Biochemist: Our target is carbamoyl-phosphate synthase (glutamine-hydrolyzing) from Bacillales, possibly just one domain of it.

Its sequence is: MKIPSTGAIIATIADKDKEEAAALLKGFHKLGYKIVATGGTAAALQEVGLDVTTINKLSEGTPNILDMIRTGEANFVFNTLTKGKTPQRDGFRIRREAVENGVVCMTSLDTVRELLTMLETINFSSEAMPV

The starting design is a 64-residue minibinder: SDLIEDIGEEFLDVLRIFDIVLEIMKEKGLSPEKARKVLRVMLRLLRRQMKEVEREEEEERRRQ

Backbone model:
Amino acid sequence: MKIPSTGAIIATIADKDKEEAAALLKGFHKLGYKIVATGGTAAALQEVGLDVTTINKLSEGTPNILDMIRTGEANFVFNTLTKGKTPQRDGFRIRREAVENGVVCMTSLDTVRELLTMLETINFSSEAMPV
Amino acid sequence: SDLIEDIGEEFLDVLRIFDIVLEIMKEKGLSPEKARKVLRVMLRLLRRQMKEVEREEEEERRRQ
């Protein structure tokens, strides 16, 4: 199988950020990344047509997000649960796990957007495929 | 201190992003034009990071 160099993105997105995150994640999916998300985030992304694999929340058992981070299956973690006026406890656990395993964890969609721009600039994928 | 550690963690994530992007550029073949565009984005991201640090420092002073 065939696209190991792009890998997977884990997305845990606060409700207020989901619309912007969906647009950005479509860009990463177009580049070849697999999108993996927890239930509420996965449902919101699927509603807008994004191909998303669902994974368990920390409270839902194993395998869950932390297991995926520990096994090295994730290239990036997009986790906006630690920001805003009502940060979520799971967000901080996810961030700590990513740091401990050397997985880049972005907590702001501004940073996510800049990453997408850089990846698109370096010709990482062919834009020509919308034929 | 704890504030420095929090700022440090976010800054380190930005640096890790740069490292990954540079590695991909090395693999994909880099043109001077593409390198300049990526550098411009990297500078923009760093500038935003600095603004966030300044804002947090202002908020900390107000709370104290």

What is the site like?

Structural biologist: The target offers a hydrophobic stretch including Val104, Met106, Met118 and Ile122, bordered by charged Lys83, Arg95 and Glu114. The binder lays two helices across it. All structures and effects here come from computation, not experiment.

Biochemist: The first trial combines E9D, R16E, F18L and K37L. Does that undermine what the starting design does well?

Structural biologist: Yes, predicted binding is far worse, so the start remains the running best. Binder Arg16 rests on target Val104, Glu9 and Lys37 only graze the surface, and Phe18 makes no steady contact. The variant has no reliable placement, and I can't single out one mutation.

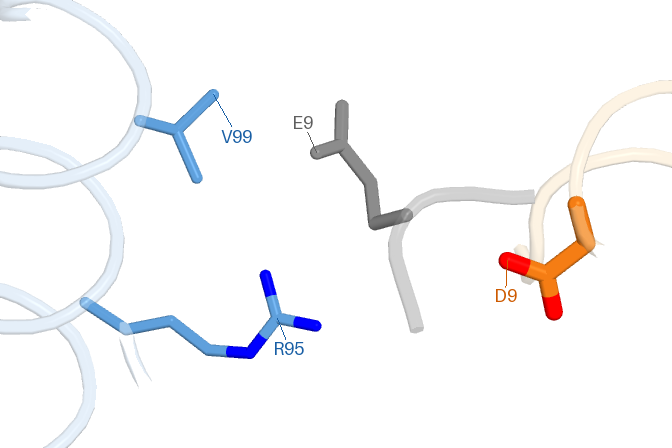
E9D is overlaid on the earlier pose near target Arg95 and Val99, with the old side chain gray, the new one orange and target residues blue. In every panel, a dashed line is a polar contact in that particular model; the text counts only contacts that most of the models share.

Biochemist: Imagine a version differing only by I24Y and K28E. How would its affinity compare?

Structural biologist: It is predicted to be lower. Tyr24 keeps isoleucine's contact with target Ile122 and adds target Ile3 and Leu119, while Glu28 settles against Ile122, which lysine only brushes. These added contacts don't explain the decline, and neither mutation stays.

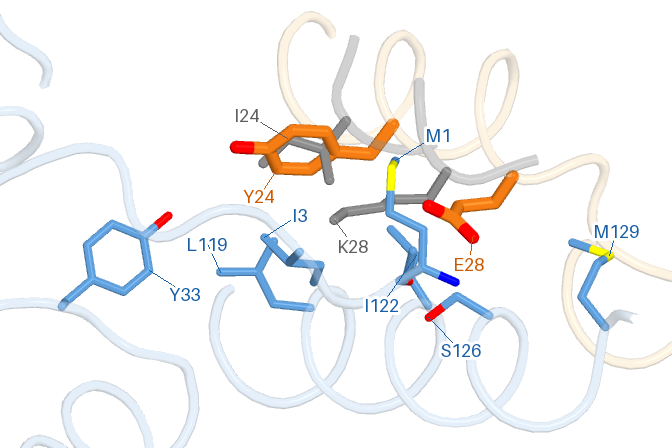
I24Y and K28E are shown with target residues including Ile3, Leu119 and Ile122.

Biochemist: Is the variant with D2E and D6A predicted to be the better binder?

Structural biologist: Yes, and it becomes the running best. Neither position steadily touches the target before or after. Elsewhere, binder Glu9 gains a salt bridge and a backbone hydrogen bond with target Arg95. The benefit may be indirect, since glutamate and alanine both suit a helix better than aspartate.

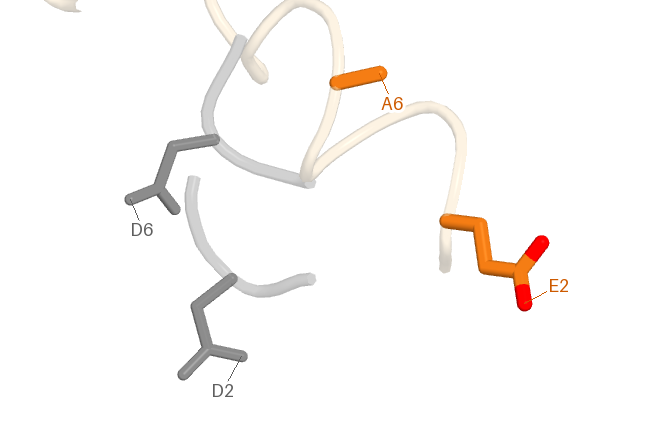
D6A and D2E are shown with the old binder overlaid on the new pose and no target residue close enough to draw.

Biochemist: Do E10Q and M25V undermine that design?

Structural biologist: Yes, modelled binding weakens, so both are dropped. Binder Glu10 has a salt bridge to target Lys83 and a hydrogen bond to Thr107, and glutamine keeps neither. Val25, shorter than methionine, no longer reaches target Ile122. Either loss could matter.

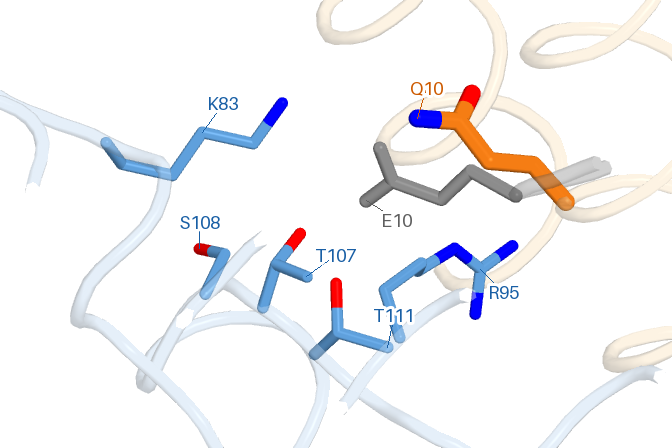
E10Q is shown with target Lys83, Arg95 and Thr107.

Biochemist: Suppose the only changes are D13F and V41K. Where does affinity go?

Structural biologist: Far lower, by prediction. Binder Asp13 pairs with target Arg95, whereas Phe13 leans on Val104. Lys41 gains a salt bridge with target Glu114 but gives up valine's contact with Met118. The binder shifts and loses other salt bridges, suggesting that the new bulk or charge fits poorly.

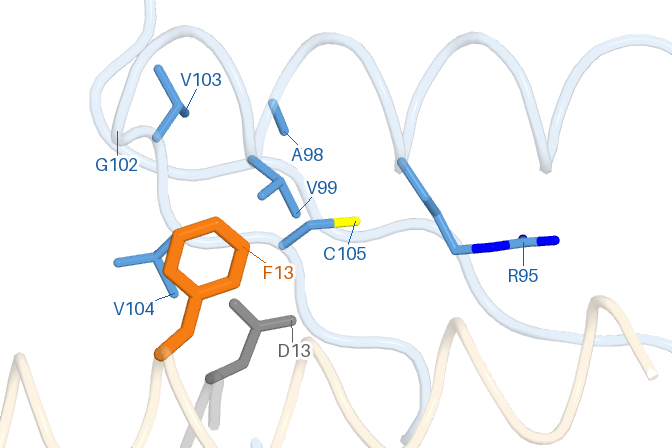
D13F appears beside target Arg95, Val104 and Cys105.

Biochemist: Do E23R and M25D make a better binder?

Structural biologist: No, it is predicted to be far worse, with no dependable pose. Beforehand, binder Glu23 skims target Lys2 and Met25 lies against target Ile122. Arginine near lysine could repel, and aspartate is a poor partner for a hydrophobic side chain, so both are suspects.

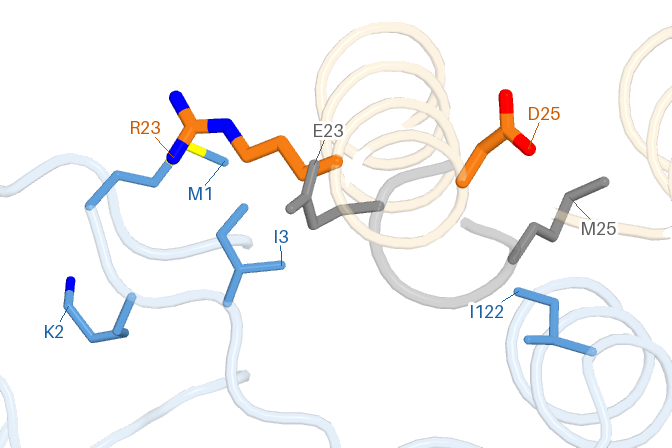
E23R and M25D are shown with target Lys2, Ile3 and Ile122.

Biochemist: Would E9V with L45Q set the running best back?

Structural biologist: Yes, expected binding falls sharply, and we keep neither. The mutations remove Glu9's salt bridge to target Arg95 and put a polar amide where Leu45 sits against target Thr111 and Glu114. The variant can't be placed with confidence, so its contacts are unknown.

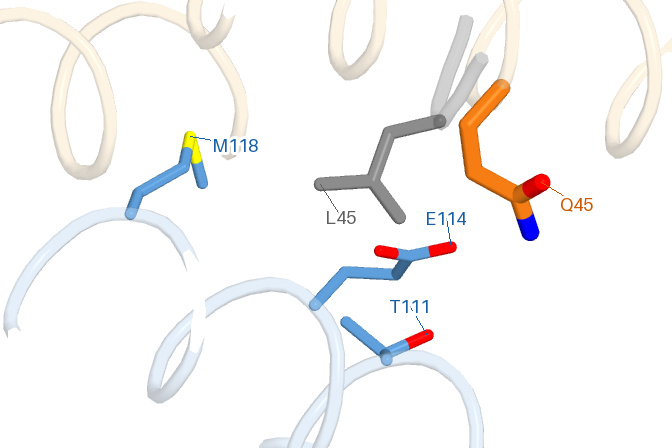
L45Q is overlaid on the earlier pose near target Thr111, Glu114 and Met118.

Biochemist: Picture the running best with just D13A and L30V. How does it compare?

Structural biologist: Predicted affinity is higher, and both carry forward. Ala13 gives up the salt bridge to target Arg95, and Val30 draws back from target Ile122. Meanwhile, binder Glu10 loses its bridge to target Lys83 and gains a hydrogen bond to Thr111. Perhaps a small residue at 13 lets the helix seat better, though the pair isn't separated.

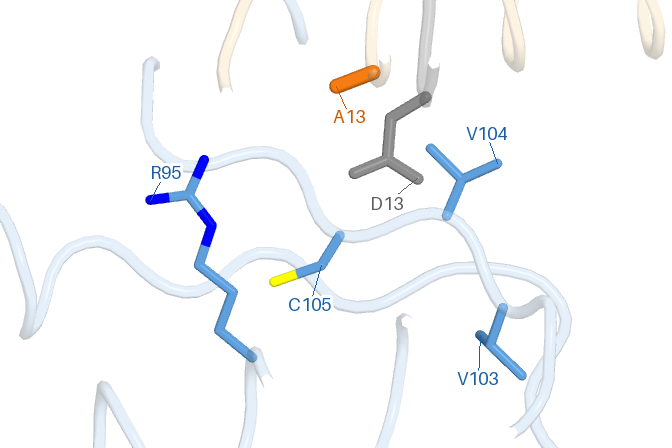
D13A is shown with target Arg95, Val104 and Cys105.

Biochemist: Is a variant carrying L3E, E5D, E9V and E54A predicted to bind better?

Structural biologist: Yes, and it takes over as the running best. Position 5, previously without a steady partner, now meets target Phe92 and forms a salt bridge with Arg95. Val9 trades its predecessor's bridge for packing against target Arg95, Val99 and Cys105. Glu3 just reaches target Leu81, and position 54 stays uninvolved. Binder Glu2 also pairs with Arg95, so the neighboring acids may free position 9 to be hydrophobic. Since E9V is tolerated here, L45Q looks the likelier problem in the earlier pairing.

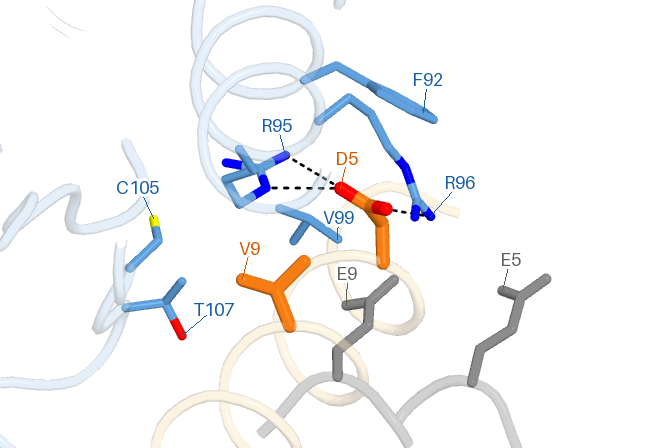
E9V and E5D appear with target Phe92, Arg95, Val99 and Cys105.

Biochemist: Do V9T and L12K undermine that arrangement?

Structural biologist: No, predicted binding keeps pace, though the running best is unchanged. Thr9, similar in shape to valine, still contacts target Arg95 and Cys105 and swaps Val99 for Thr107. Lys12 touches target Val99 as leucine does, presumably through its hydrocarbon stem.

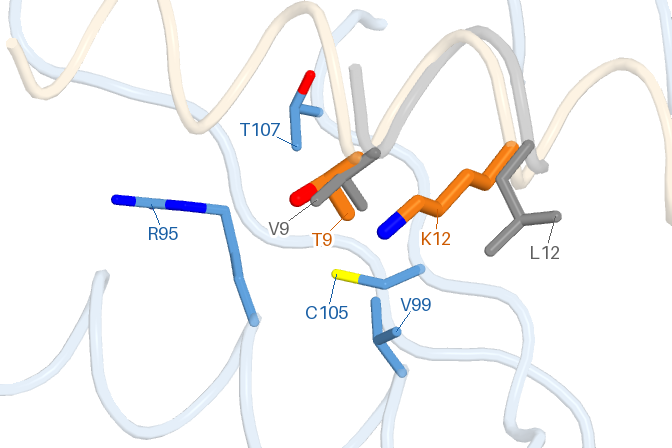
V9T and L12K are shown with target Arg95, Val99, Cys105 and Thr107.

Biochemist: Imagine M25V and L45R instead. What happens to affinity?

Structural biologist: It is computed to be far lower, and no trustworthy pose emerges. Valine shortens the side chain that reaches target Ile122. Arginine might seem a match for target Glu114, but Leu45 lies against that residue and Thr111, in a spot that may need nonpolar packing.

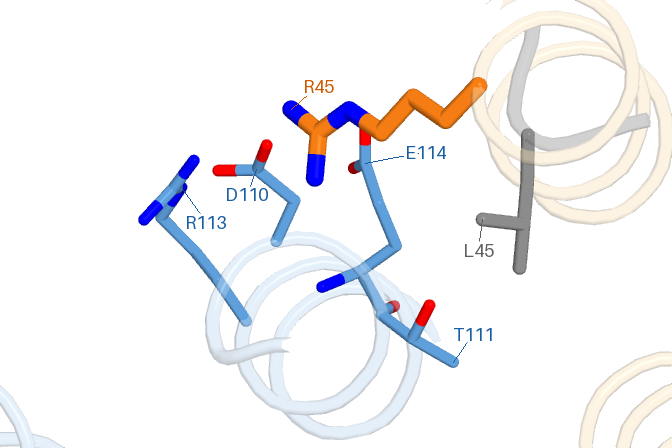
L45R is overlaid on the earlier pose near target Asp110, Thr111 and Glu114.

Biochemist: Is V21F with L45K the better binder?

Structural biologist: No, it is predicted to be far worse, again without a reliable placement. Binder Val21 contacts target Met118, where phenylalanine may be too large. Lys45 is another polar replacement for leucine that accompanies a lost pose, although each comes with a second mutation.

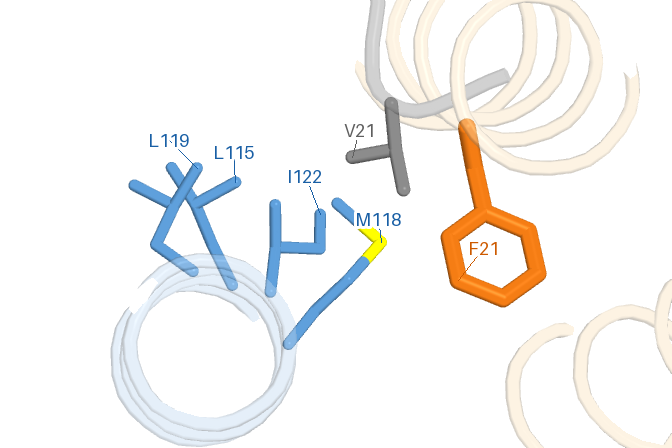
V21F is shown with target Leu115, Met118, Leu119 and Ile122.

Biochemist: Do A6E and V38I cost the running best anything?

Structural biologist: Yes, modelled binding is weaker. Binder Ala6 nestles against target Leu81 and Thr107, with a backbone hydrogen bond to the latter. Glu6 keeps only the Thr107 packing, and binder Glu2 loses its bridge to target Arg95. Ile38 adds target Ile122 to valine's contacts with Met118 and Thr121, so I suspect crowding at position 6.

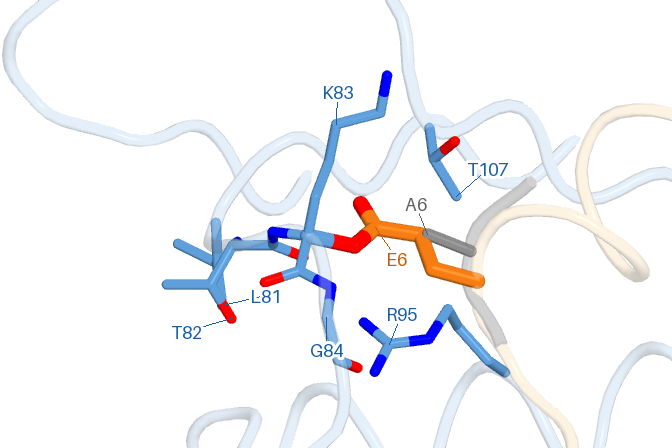
A6E appears beside target Leu81, Arg95 and Thr107.

Biochemist: If only E10M and R44E differ, how does affinity compare?

Structural biologist: The prediction is much lower. Binder Glu10 hydrogen-bonds to the target's Thr107 and Ser108 backbone and to the Thr107 and Thr111 side chains, while methionine finds no steady contact. Glu44 turns a salt bridge with target Glu114 into neighboring negative charges. The pose shifts, and both changes plausibly contribute.

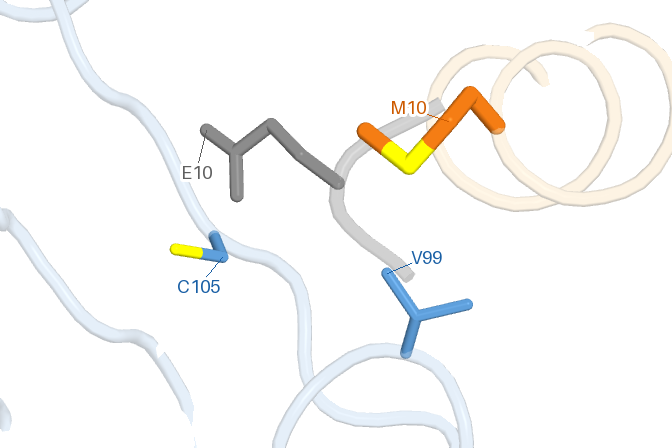
E10M is shown near target Val99 and Cys105, with the old binder overlaid on the new pose.

Biochemist: Is the E10N and V41I variant predicted to bind better?

Structural biologist: Yes, so both join the running best. Asn10 keeps the hydrogen bonds to the target's Thr107 and Ser108 backbone and to Thr111, suggesting that this position can do without a charge. Ile41 meets target Glu114 and Met118 as valine does, perhaps filling the space more fully. Neither can take sole credit.

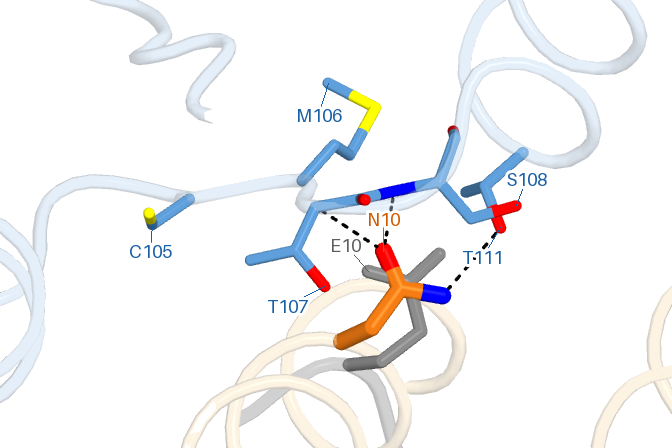
E10N is shown with target Thr107, Ser108 and Thr111.

Biochemist: Do R16Q and K37F undermine it?

Structural biologist: No, expected binding is about level, and they aren't adopted. Gln16 stays against target Val104 but loses arginine's hydrogen bond to the Gly102 backbone. Phe37 only brushes target Thr121, where lysine rests more firmly. Those lost contacts seem dispensable here.

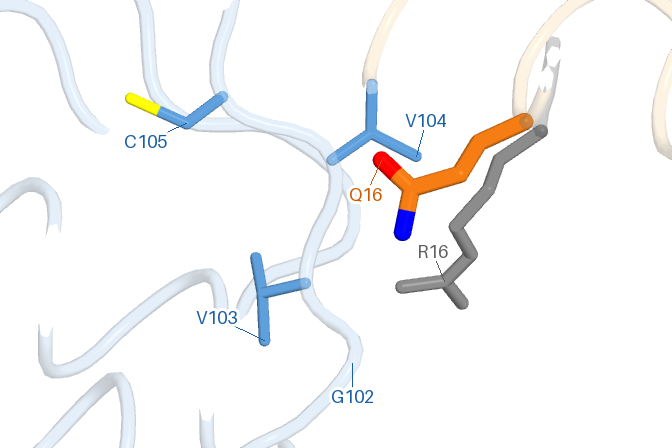
R16Q appears with target Gly102 and Val104.

Biochemist: Consider a version with E2R, E27T, V38A and R40K. How would it bind?

Structural biologist: Far more weakly, by prediction, and in a shifted pose. Binder Glu2 engages target Leu81, Gln88, Phe92 and Arg95, but Arg2 holds none of them, possibly repelled by Arg95. Thr27 loses a salt bridge to target Lys2, and Ala38 hardly reaches target Met118 and Thr121. Position 40 has no steady contact either way. The damage may well be shared.

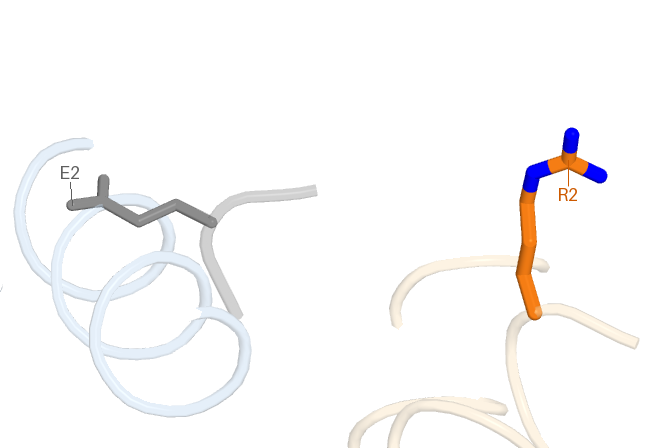
E2R is shown with the old binder overlaid on the new pose and no target residue near enough to draw.

Biochemist: Do V14L and R48H give the better binder?

Structural biologist: No, it is predicted to be far worse. Binder Arg48 forms salt bridges with target Asp110 and Glu114, and histidine, shorter and mostly neutral, makes neither. Position 14 only grazes target Thr111 in both versions, so the lost bridges are the likelier cause.

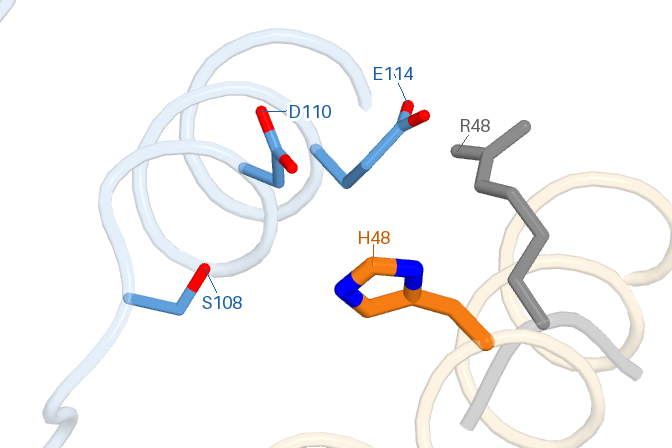
R48H is shown with target Ser108, Asp110 and Glu114.

Biochemist: Does A6I with R16Q undermine the running best?

Structural biologist: Yes, computed binding declines. Ile6 contacts target Leu81 and Arg95 but loses alanine's packing and backbone hydrogen bond with Thr107, and binder Glu2 loses contacts too. Gln16 again lets go of target Gly102. Because R16Q is tolerated alongside K37F, bulk at position 6 is the more probable explanation.

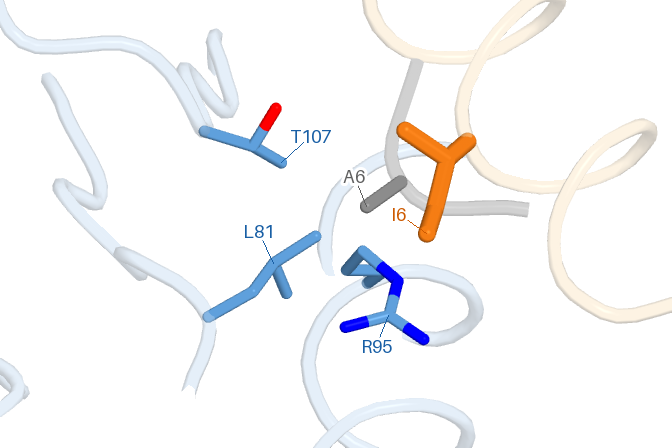
A6I appears with target Leu81, Arg95 and Thr107.

Biochemist: Which design comes out best overall?

Structural biologist: The one carrying D2E, L3E, E5D, D6A, E9V, E10N, D13A, L30V, V41I and E54A. It is predicted to bind far better than the start, and its interface is modelled with confidence.

Its sequence is: SEEIDAIGVNFLAVLRIFDIVLEIMKEKGVSPEKARKVLRIMLRLLRRQMKEVAREEEEERRRQ

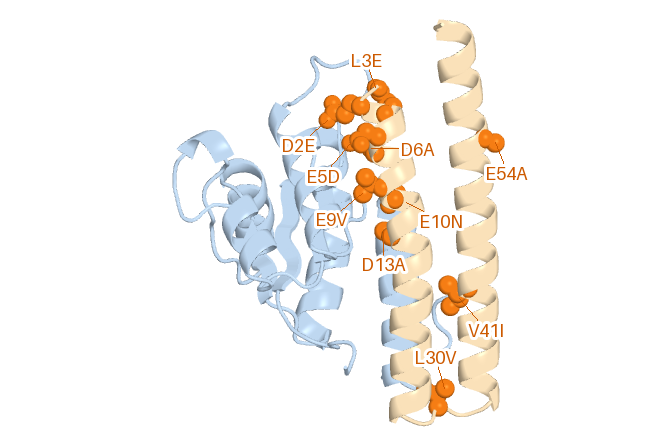
The whole final complex shows the target in pale blue and the binder in pale orange, with side chains that differ from the start as orange spheres.

Biochemist: So what does this target want from a binder?

Structural biologist: The mutations come in groups, so preferences at single positions are inferences. On the first helix, the predictions favor acids at 2 and 5 around target Arg95, small alanines at 6 and 13, and a compact valine or threonine at 9. At 10 they favor a side chain that fits the hydrogen-bonding site at target Thr107, Ser108 and Thr111, as asparagine and glutamate do. Glutamine misses it in the design where it appears, so polarity alone may not suffice.

Across the hydrophobic stretch, they favor keeping binder Ile17, Val21, Ile24, Met25, Val38, Ile41 and Met42 over target Val104, Met106, Met118 and Ile122. On the second helix, they also favor Leu45 against target Thr111 and Glu114, with Arg44 and Arg48 facing the target's acidic Asp110 and Glu114 patch.

The predictions argue against bulk at binder positions 6 and 13, aromatic rings at 21 and 24, shorter side chains at 25, and polar or charged residues at 45. They also disfavor removing the charge at 48 or reversing it at 2 or 44.